# Changes to an antibody Fv against a Fic-like C-terminal domain-containing protein

The target is the Filamentation induced by cAMP protein Fic-like C-terminal domain-containing protein from Gammaproteobacteria.

Target sequence: MLTACRTPKKSSEIQDISGIKHRETFQRNYLDYLLKEDLLARTIPEKPKSPMQRYQTTAKGQQLLQGI

Starting Fv, numbered sequentially along each chain: VH: QVQLVQSGAEVKKTGSSVKVSCKASGYDVVKLLIHWVRQAPGQALEWMGHFFPFLGDIKYNDKFKGRVTLTVDRSMSTAYMELSSLRSEDTAMYYCKTRRRSRQYWGQGTMVTVSS VL: DIVMTQSPDSLAVSLGERATINCKSSQSLYNSDIKSNLLTWYQQKPGQPPKLLIYWTSKRFSGVPDRFSGSGSGTDFTLTISSLQAEDVAVYYCQNNLNFPLTFGQGTKVEIK

The predicted pose of the binder on its target:
């Protein structure tokens, strides 16, 4: 997940990688957790529902991957 | 705060396996990305791999490909590193470590000695 | 794999003097998304796990004294201890944080002259 999202990903691509079939479970229990913990961030934070929205591994997510 | 407590020292024969435990307290172990690092006596540190169960993120150092298995038991709040087909070169101190909220946490280390 | 090479292997420095440790990577450690060179420095004292000092070339980790600083870019990096203290006697390691595997340098032992 965090490695894959070094390149910005659509929510649907992240859901596919997660293996979580239920959209609401994915959104509330997976994607929202990653955003809350600042491991992923929106590329267009001012427009949360934009069809152009993507999600990218943050500096904190990268640090987690690198063990720092 | 998070605390990582590792299992005790082990003496193993070549060709056997070792399973080092890393008990996490203070946070849900499946929501920790735990790295494993080893250090042979008097030598450099060596990154073995990491596992983040919640996200399914797992990565191994290809040097250990096929010999290292990283797992987590949520009910025991414990991460495990298993190294198979042990060689004398695997004699080292083994560490688990993680990050939580801009702090780094290390286990105390587990000495594994491999003799023929 | 990215090879990390440190110099010198050991260093003796008088108390209060500057210690300088070099690290060279076999490939650039620059990440264009983060806009930083992903190099980390660790300190390790005997019988202890490593302690994180510097990440991303120059960022001091929480609780690390101001006398520790990091610099460099691309493939050439430096850890500087501006005024060596007795508690700074340790082995220092650089680490590649750009790509897996996260390889370490061979270490530099710092001693008091």
């Amino acid at each position: 997940m965090l490695t894959a999202c070094r390149t910005p990903k659509k929510s649907s691509e992240i859901q596919d990688i997660s293996g979580i079939k239920h959209r609401e479970t994915f959104q509330r229990n997976y994607l929202d957790y990653l955003l809350k913990e600042d491991l992923l961030a929106r590329t267009i934070p001012e427009k949360p529902k934009s069809p152009m929205q993507r999600y990218q591994t943050t500096a904190k997510g990268q640090q987690l991957l690198q063990g720092i | 705060q998070v605390q990582l407590v590792q299992s005790g020292a082990e003496v193993k024969k070549t060709g056997s396996s070792v399973k080092v435990s890393c008990k996490a307290s203070g946070y849900d172990v499946v929501k920790l990305l735990i790295h494993w690092v080893r250090q042979a006596p008097g030598q450099a540190l060596e990154w073995m791999g990491h596992f983040f169960p919640f996200l399914g993120d797992i990565k191994y150092n290809d040097k250990f490909k096929g010999r290292v298995t990283l797992t987590v038991d949520r009910s025991m709040s414990t991460a495990y590193m298993e190294l198979s087909s042990l060689r004398s070169e695997d004699t080292a101190m083994y560490y688990c470590k993680t990050r939580r909220r801009s702090r780094q946490y290390w286990g105390q280390g587990t000495m594994v000695t491999v003799s023929s | 794999d990215i090879v990390m090479t440190q110099s010198p292997d050991s260093l003796a420095v008088s108390l209060g003097e500057r210690a300088t440790i070099n690290c060279k990577s076999s490939q650039s450690l620059y990440n264009s998304d983060i806009k930083s060179n992903l190099l980390t420095w660790y300190q390790q004292k005997p019988g202890q796990p490593p302690k994180l000092l510097i990440y991303w070339t120059s960022k001091r980790f929480s609780g690390v004294p101001d006398r520790f600083s990091g610099s460099g870019s691309g493939t050439d990096f430096t850890l500087t201890i501006s005024s060596l203290q007795a508690e700074d006697v340790a082995v220092y390691y650089c680490q590649n944080n750009l790509n897996f595997p996260l390889t370490f340098g061979q270490g530099t032992k710092v001693e008091i002259k």

All structures and binding effects here are computed, and none is measured.

## Step 1: VH R101K

Variant VH R101K gives predicted affinity on par with the starting design. The arginine in CDR-H3 only grazes target E37, and lysine keeps the charge without finding a lasting partner. Little seems to be at stake in this swap, and the starting design remains the current lead.

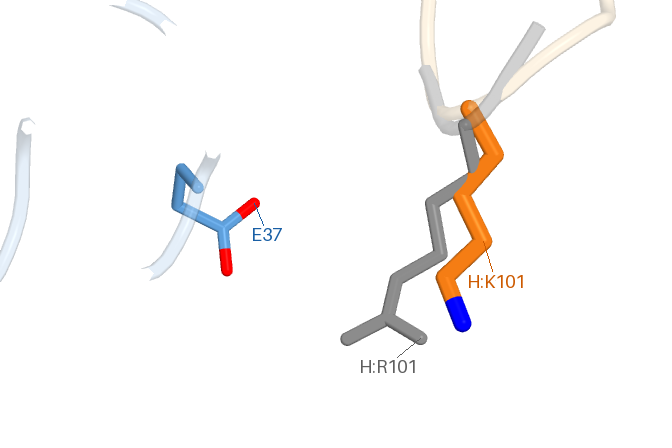
VH R101K near target E37, with the old side chain in gray, the new one in orange and target residues in blue. Each close-up shows one of several predicted models, with close polar atoms joined by dashes; the text counts only contacts that most of the models share.

## Step 2: VH K31Y and VH D57A

With VH K31Y and D57A in place, the target is predicted to be engaged worse than by the current lead. VH Y31 rests against target Y33, as the lysine does. Alanine at VH 57, however, gives up the aspartate's hydrogen bonds to the backbone of target M1 and L2, and VH K97 loses hold of target G67. The missing carboxylate is a plausible cause, though the changes are not separated. Neither is kept.

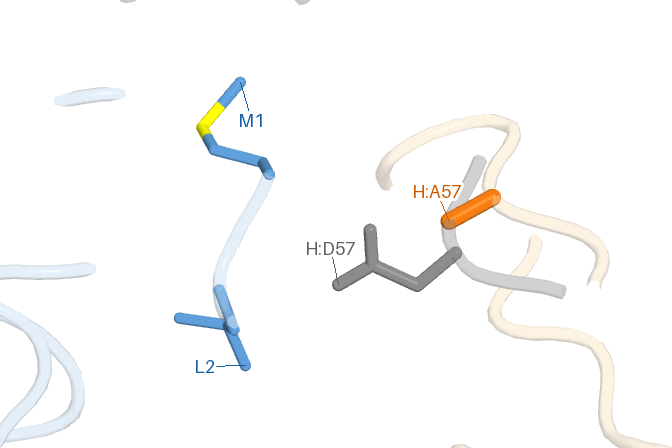
VH D57A beside target M1 and L2.

## Step 3: VH R99P and VL I34L

Should VH R99P and VL I34L be adopted, the target is expected to be held more tightly. VH R99 hydrogen-bonds to target Q63 and the backbone of I68. Proline trades those bonds for a compact nonpolar fit against target L64, G67 and I68, and may stiffen CDR-H3. VL L34 keeps the isoleucine's contact with target Q62 and also reaches A59. Either could account for the gain, and both enter the current lead.

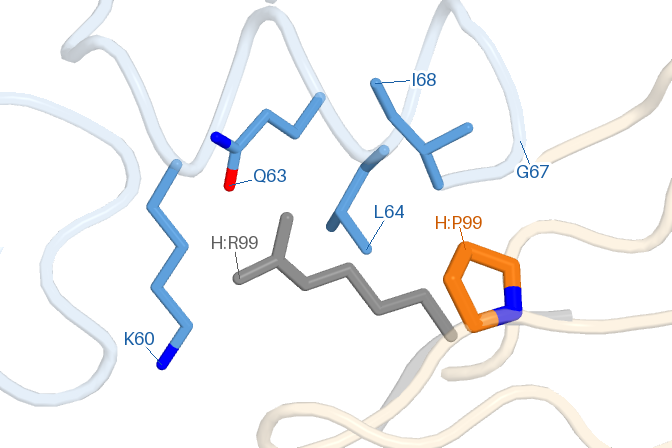
VH R99P among target K60, Q63, L64, G67 and I68.

## Step 4: VL T40Q

Variant VL T40Q brings a large loss in predicted affinity. Threonine at the end of CDR-L1 only brushes target I68, whereas glutamine lies against it. Meanwhile VL L52 loses I68, VH H50 loses target L65, and VH H35 loses its bond to the backbone of target G67. The longer polar side chain probably crowds the site that receives the target's C-terminus. Threonine stays.

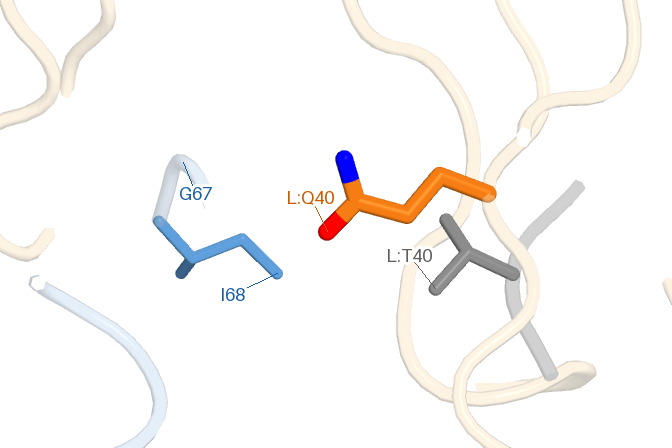
VL T40Q next to target G67 and I68.

## Step 5: VL N97V

With VL N97V in place, the target is modelled as better engaged than by the current lead. Both residues sit against target Q66 from CDR-L3. A hydrogen bond from this position's backbone to Q66 disappears, while VL T40 settles against target I68. A small nonpolar side chain may let the target's tail seat more snugly, outweighing the lost bond. Valine is carried forward.

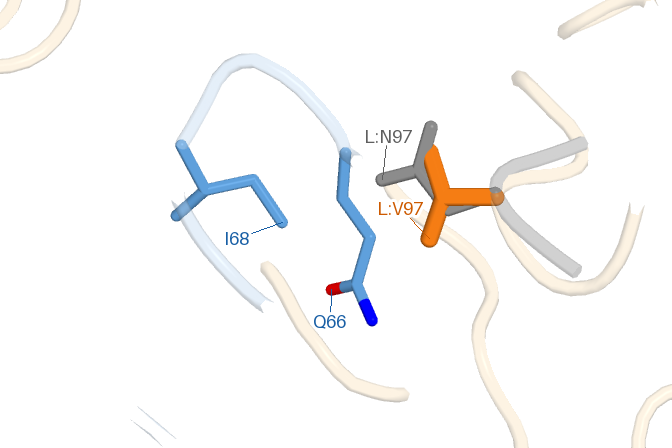
VL N97V with target Q66 and I68.

## Step 6: VH R100N, VL V97Y and VL F100T

Should VH R100N, VL V97Y and VL F100T be adopted, the target is predicted to be held far more weakly. No reliable bound arrangement emerges, so the new contacts are unknown. The changes remove the charge that pairs VH R100 with target E37, put a bulky ring where valine meets target Q66, and shrink a residue that skims target L65. The cost cannot be apportioned, and all are dropped.

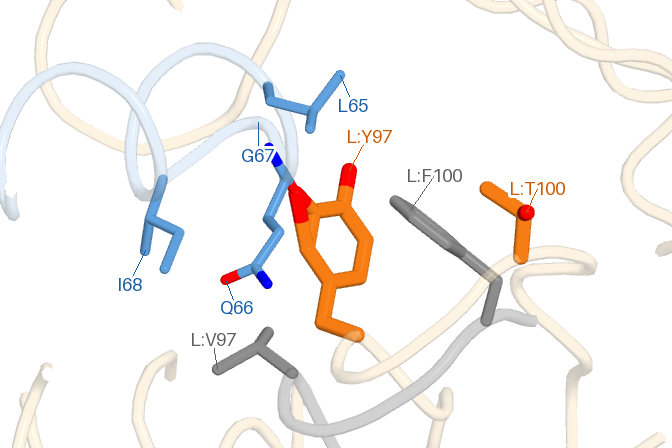
VL V97Y and F100T with target L65, Q66, G67 and I68.

## Step 7: VH P99T, VL Y55W and VL V97L

The variant with VH P99T, VL Y55W and VL V97L shows a loss in predicted affinity. VH T99 bonds to the backbone of target G67 and still meets I68, but lacks proline's contact with L64. VL W55 adds target Q63 to the tyrosine's contact with I68. VL L97 regains the backbone bond to target Q66 and also reaches I68, which VL T40 loses.

These mostly added contacts do not explain the loss, although crowding around target I68 is possible. The current lead stands.

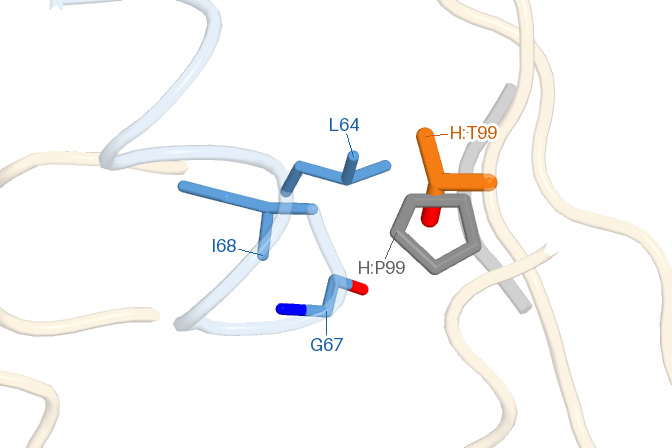
VH P99T against target L64, G67 and I68.

## Step 8: VH L33N, VL D33Q and VL F100Y

With VH L33N, VL D33Q and VL F100Y in place, predicted engagement of the target improves on the current lead. In CDR-H1, asparagine exchanges leucine's nonpolar contact with target L64 and L65 for a hydrogen bond to the L64 backbone. VL Y100 bonds to the backbone of target L65, a residue the phenylalanine only skims. VL Q33 comes lightly within reach of target R6, Q56 and Q62, where aspartate has no lasting partner.

Carbonyls at the end of a helix often lack partners, so new donors may suit this spot. No single change can be credited, and all three are kept.

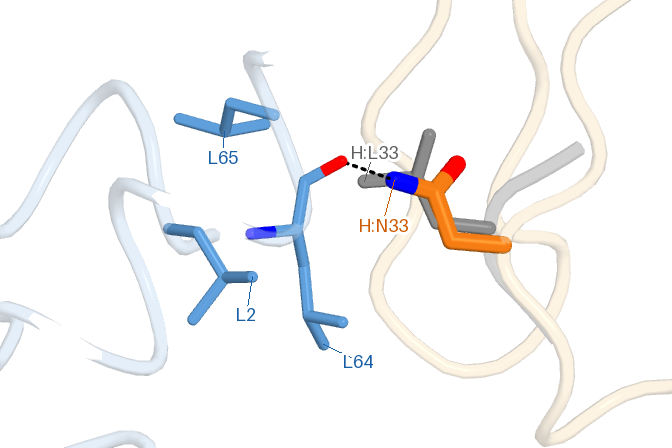
VH L33N with target L2, L64 and L65.

## Step 9: VL Q33Y

Should VL Q33Y be adopted, the target is expected to be held more weakly. Tyrosine replaces glutamine's glancing contacts by lying against target Q56 and bonding to the backbone of target T57. That looks like a firmer attachment, so the contacts leave the loss unexplained. Glutamine stays.

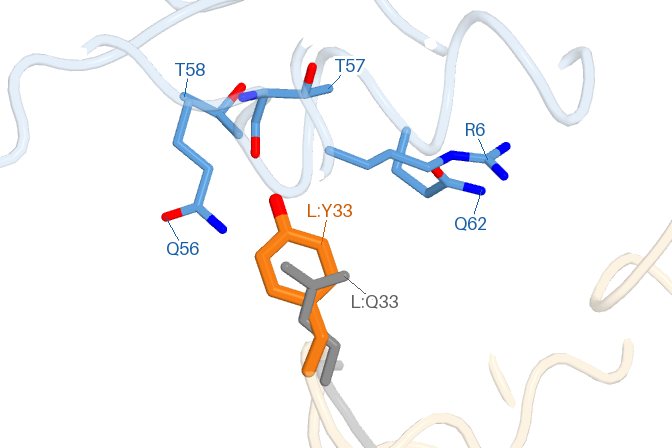
VL Q33Y near target R6, Q56, T57, T58 and Q62.

## Step 10: VL Y55L

Variant VL Y55L lowers predicted affinity. This framework tyrosine supports target I68, while leucine makes only slight contact with I68 and Q63. VL T40 also loses I68, and VL L34 loses target A59. Leucine probably cannot replace the ring's broad face, and the change is set aside.

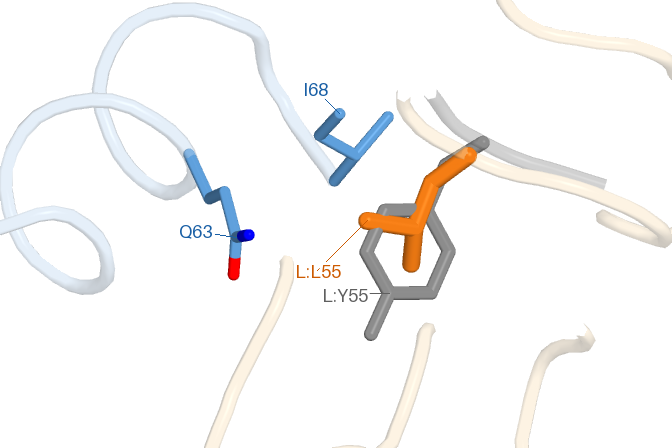
VL Y55L beside target Q63 and I68.

## Step 11: VH D57T

With VH D57T in place, the target is predicted to be engaged far worse than by the current lead. By now this CDR-H2 aspartate bonds to the backbone of target M1, L2 and T3 and to the T3 side chain. Threonine keeps none of these bonds and merely grazes target M1 and L65. The neighbouring backbone bond between VH L55 and target M1 also goes.

A carboxylate is well suited to the free amide groups at the start of a helix. Loss of that cap likely explains the result and fits the earlier variant containing D57A. Aspartate stays.

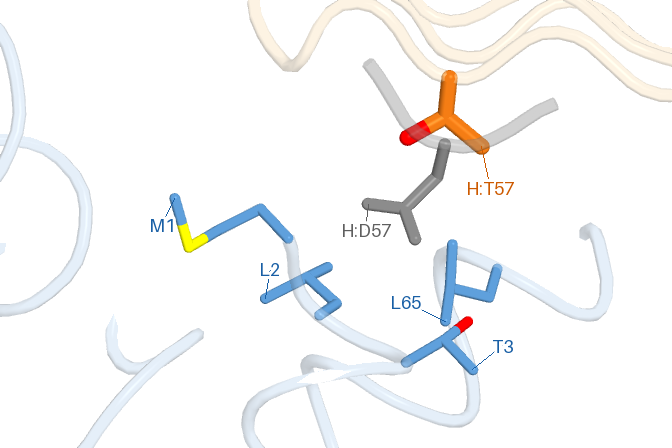
VH D57T with target M1, L2, T3 and L65.

## Step 12: VH L55I

Should VH L55I be adopted, the modelled hold on the target weakens. Isoleucine occupies the same hydrophobic patch of target L2, Y30 and L34, but its backbone bonds to Y30 instead of M1. VH D57 also loses its bonds to target T3. Branching closer to the backbone may shift CDR-H2 enough to disturb the helix cap. Leucine is retained.

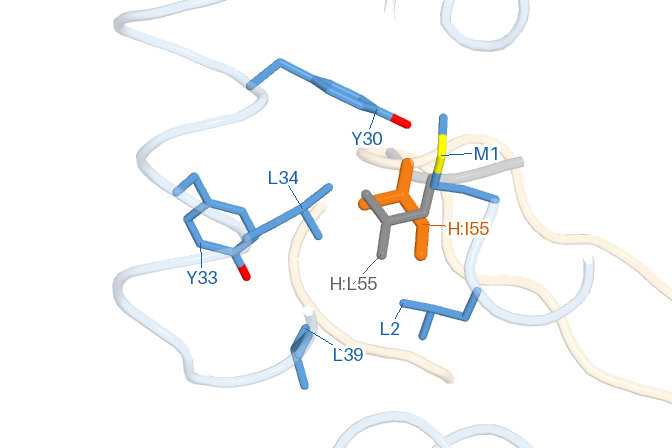
VH L55I among target M1, L2, Y30, Y33, L34 and L39.

## Step 13: VH P99W and VL T40Q

The variant with VH P99W and VL T40Q shows a large drop in predicted affinity. Tryptophan meets target L64, G67 and I68 just as proline does, and VL Q40 stays against I68. Elsewhere, hydrogen bonds vanish from VH H35 to target L64, VH L55 to target M1, and VH D57 to the side chain of target T3. Added bulk may displace the target, but T40Q alone is already very costly in step 4, so tryptophan's share is unclear. Neither is kept.

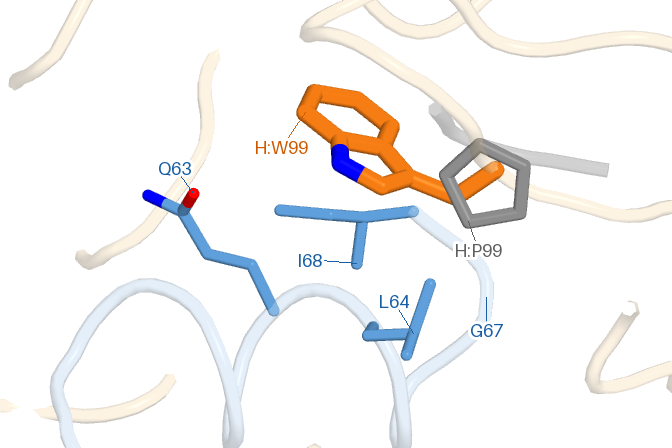
VH P99W with target Q63, L64, G67 and I68.

## Step 14: VH N33L, VH P99R and VL Q33D

With VH N33L, VH P99R and VL Q33D in place, the target is predicted to be engaged about as well as by the current lead. Each restores a starting residue. VH L33 again rests on target L64 and L65, VH R99 bonds to target Q63 and the I68 backbone, and VL D33 has no lasting contact. VH R101 loses a salt bridge it has acquired with target E37, and VL Y100 loses its bond to target L65.

The tie suggests that the remaining changes, VL L34, V97 and Y100, together carry much of the progress, although the reversions could offset one another. The current lead is unchanged.

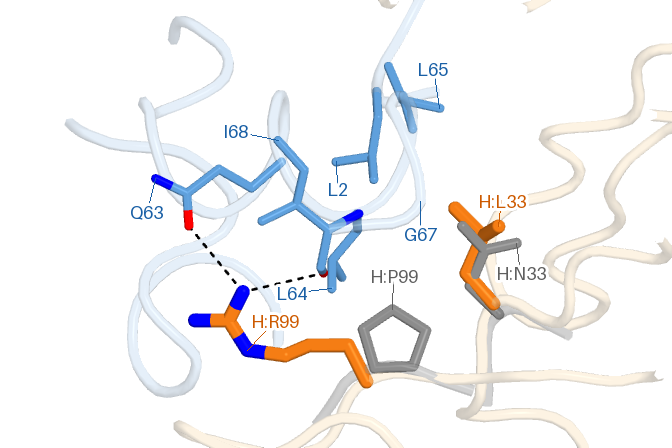
VH P99R and N33L with target L2, Q63, L64, L65, G67 and I68.

## Step 15: VL Y55F

Should VL Y55F be adopted, the target is expected to be held about equally tightly. Phenylalanine supports target I68 as tyrosine does. Taken with the leucine result, this suggests that the ring matters and the hydroxyl adds little. The current lead keeps tyrosine.

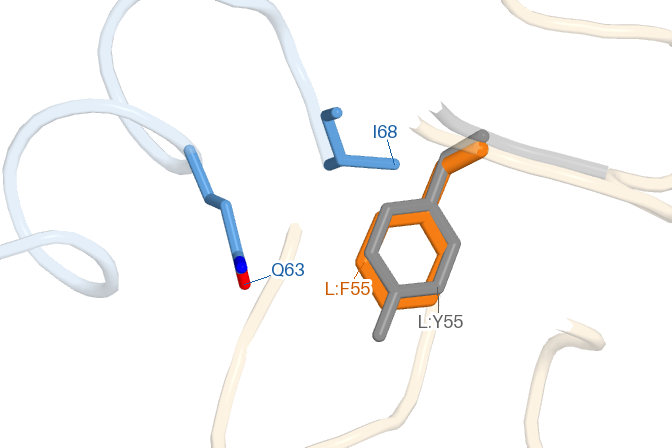
VL Y55F beside target Q63 and I68.

## Step 16: VL W56S

Variant VL W56S sharply reduces predicted affinity. The CDR-L2 tryptophan lies across target A59 and Q63 and hydrogen-bonds to Q66, while serine makes no lasting contact. VH K97 and VL Y100 also lose their bonds to the backbone of target G67 and L65, respectively. The indole appears to brace the target's last helix, and it is retained.

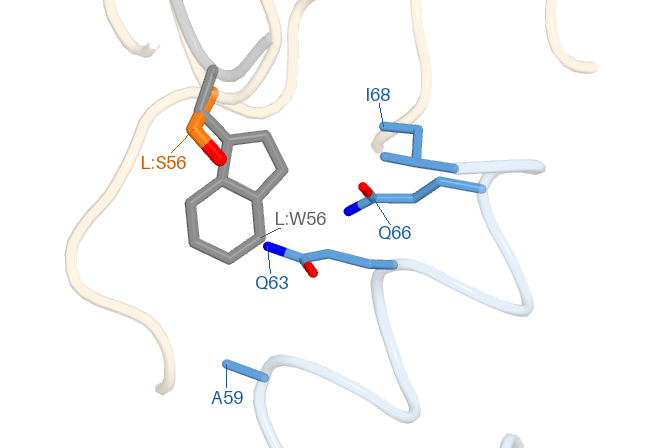
VL W56S with target A59, Q63, Q66 and I68.

## Step 17: VH L55K, VL T40H and VL V97A

With VH L55K, VL T40H and VL V97A in place, predicted engagement falls far below that of the current lead. The complex cannot be placed with confidence. Lysine would bring charge to the hydrophobic patch of target L2, Y30 and L34, histidine would add bulk by I68, and alanine would offer Q66 less surface. Any of these could contribute, and none is kept.

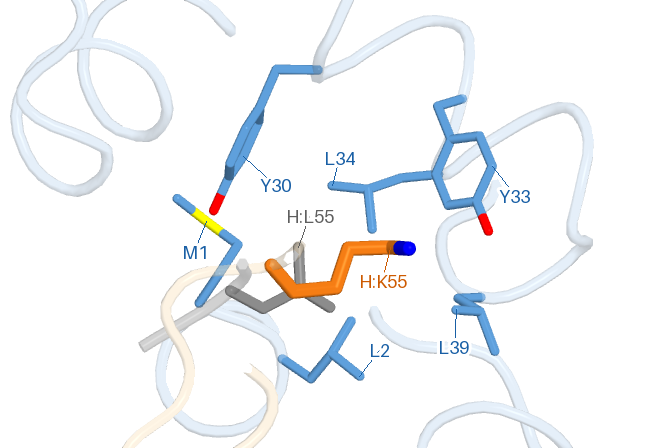
VH L55K with target M1, L2, Y30, Y33, L34 and L39.

## Step 18: VH N33G and VH D57F

Should VH N33G and D57F be adopted, the target is predicted to be held far more weakly. Again no dependable binding mode emerges. Glycine removes the side chain that bonds to the target L64 backbone, and phenylalanine cannot cap target M1 to T3. The latter fits the other losses at VH 57, though it is not isolated here. Both are dropped.

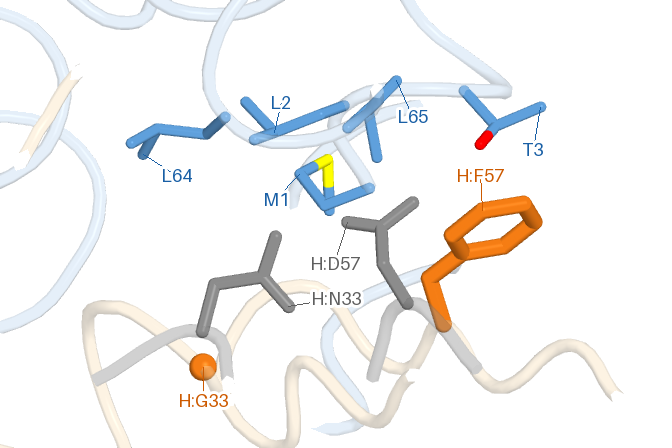
VH D57F and N33G, laid onto the earlier design's pose, with target M1, L2, T3, L64 and L65.

## The final design

The best design overall comes from step 8 and carries VH L33N and R99P with VL D33Q, I34L, N97V and F100Y. Its predicted binding is far better than that of the start, and its interface is modelled with confidence.

Final Fv: VH: QVQLVQSGAEVKKTGSSVKVSCKASGYDVVKLNIHWVRQAPGQALEWMGHFFPFLGDIKYNDKFKGRVTLTVDRSMSTAYMELSSLRSEDTAMYYCKTPRRSRQYWGQGTMVTVSS VL: DIVMTQSPDSLAVSLGERATINCKSSQSLYNSQLKSNLLTWYQQKPGQPPKLLIYWTSKRFSGVPDRFSGSGSGTDFTLTISSLQAEDVAVYYCQNVLNYPLTFGQGTKVEIK

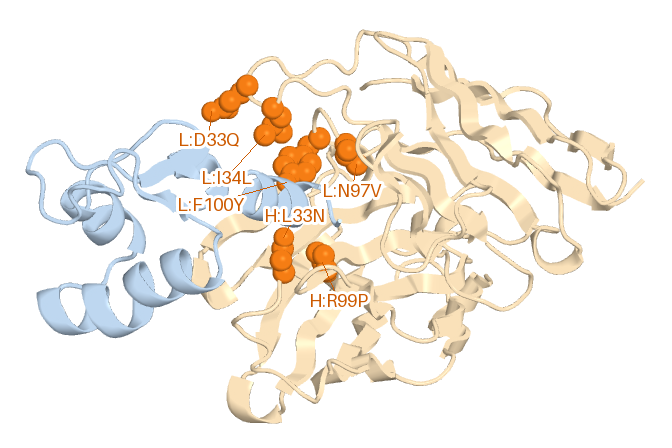
The whole final complex, with the target in pale blue, the binder in pale orange and side chains that differ from the start as orange spheres.

## What this target wants from a binder

At the target's N-terminus, the predictions favor aspartate at VH 57 to cap M1 to T3, with leucine at VH 55 against target L2, Y30 and L34. Nearby, VH F54 covers target Y30 and Y33, and VH R100 and R101 pair with target E37, although these contacts are less directly tested.

Along the target's last helix and tail, they favor tryptophan at VL 56 across A59 and Q63, a tyrosine or phenylalanine ring at VL 55 against I68, and compact residues at VL 40 and 97, namely threonine and valine. VH H35, VH K97 and VL Y100 offer hydrogen bonds to the backbone at this end. VL L34 and Y100 are supported only in combination with other changes. VH 33, VH 99 and VL 33 show some latitude, since their starting residues serve about as well when restored together.

The predictions argue against replacing VH D57, putting isoleucine at VH 55, shrinking VL W56, removing the ring at VL 55, lengthening VL T40 or placing tyrosine at VL 33. They also caution against judging a change by its added contacts, since preserving the fit at both ends of the target appears to matter more.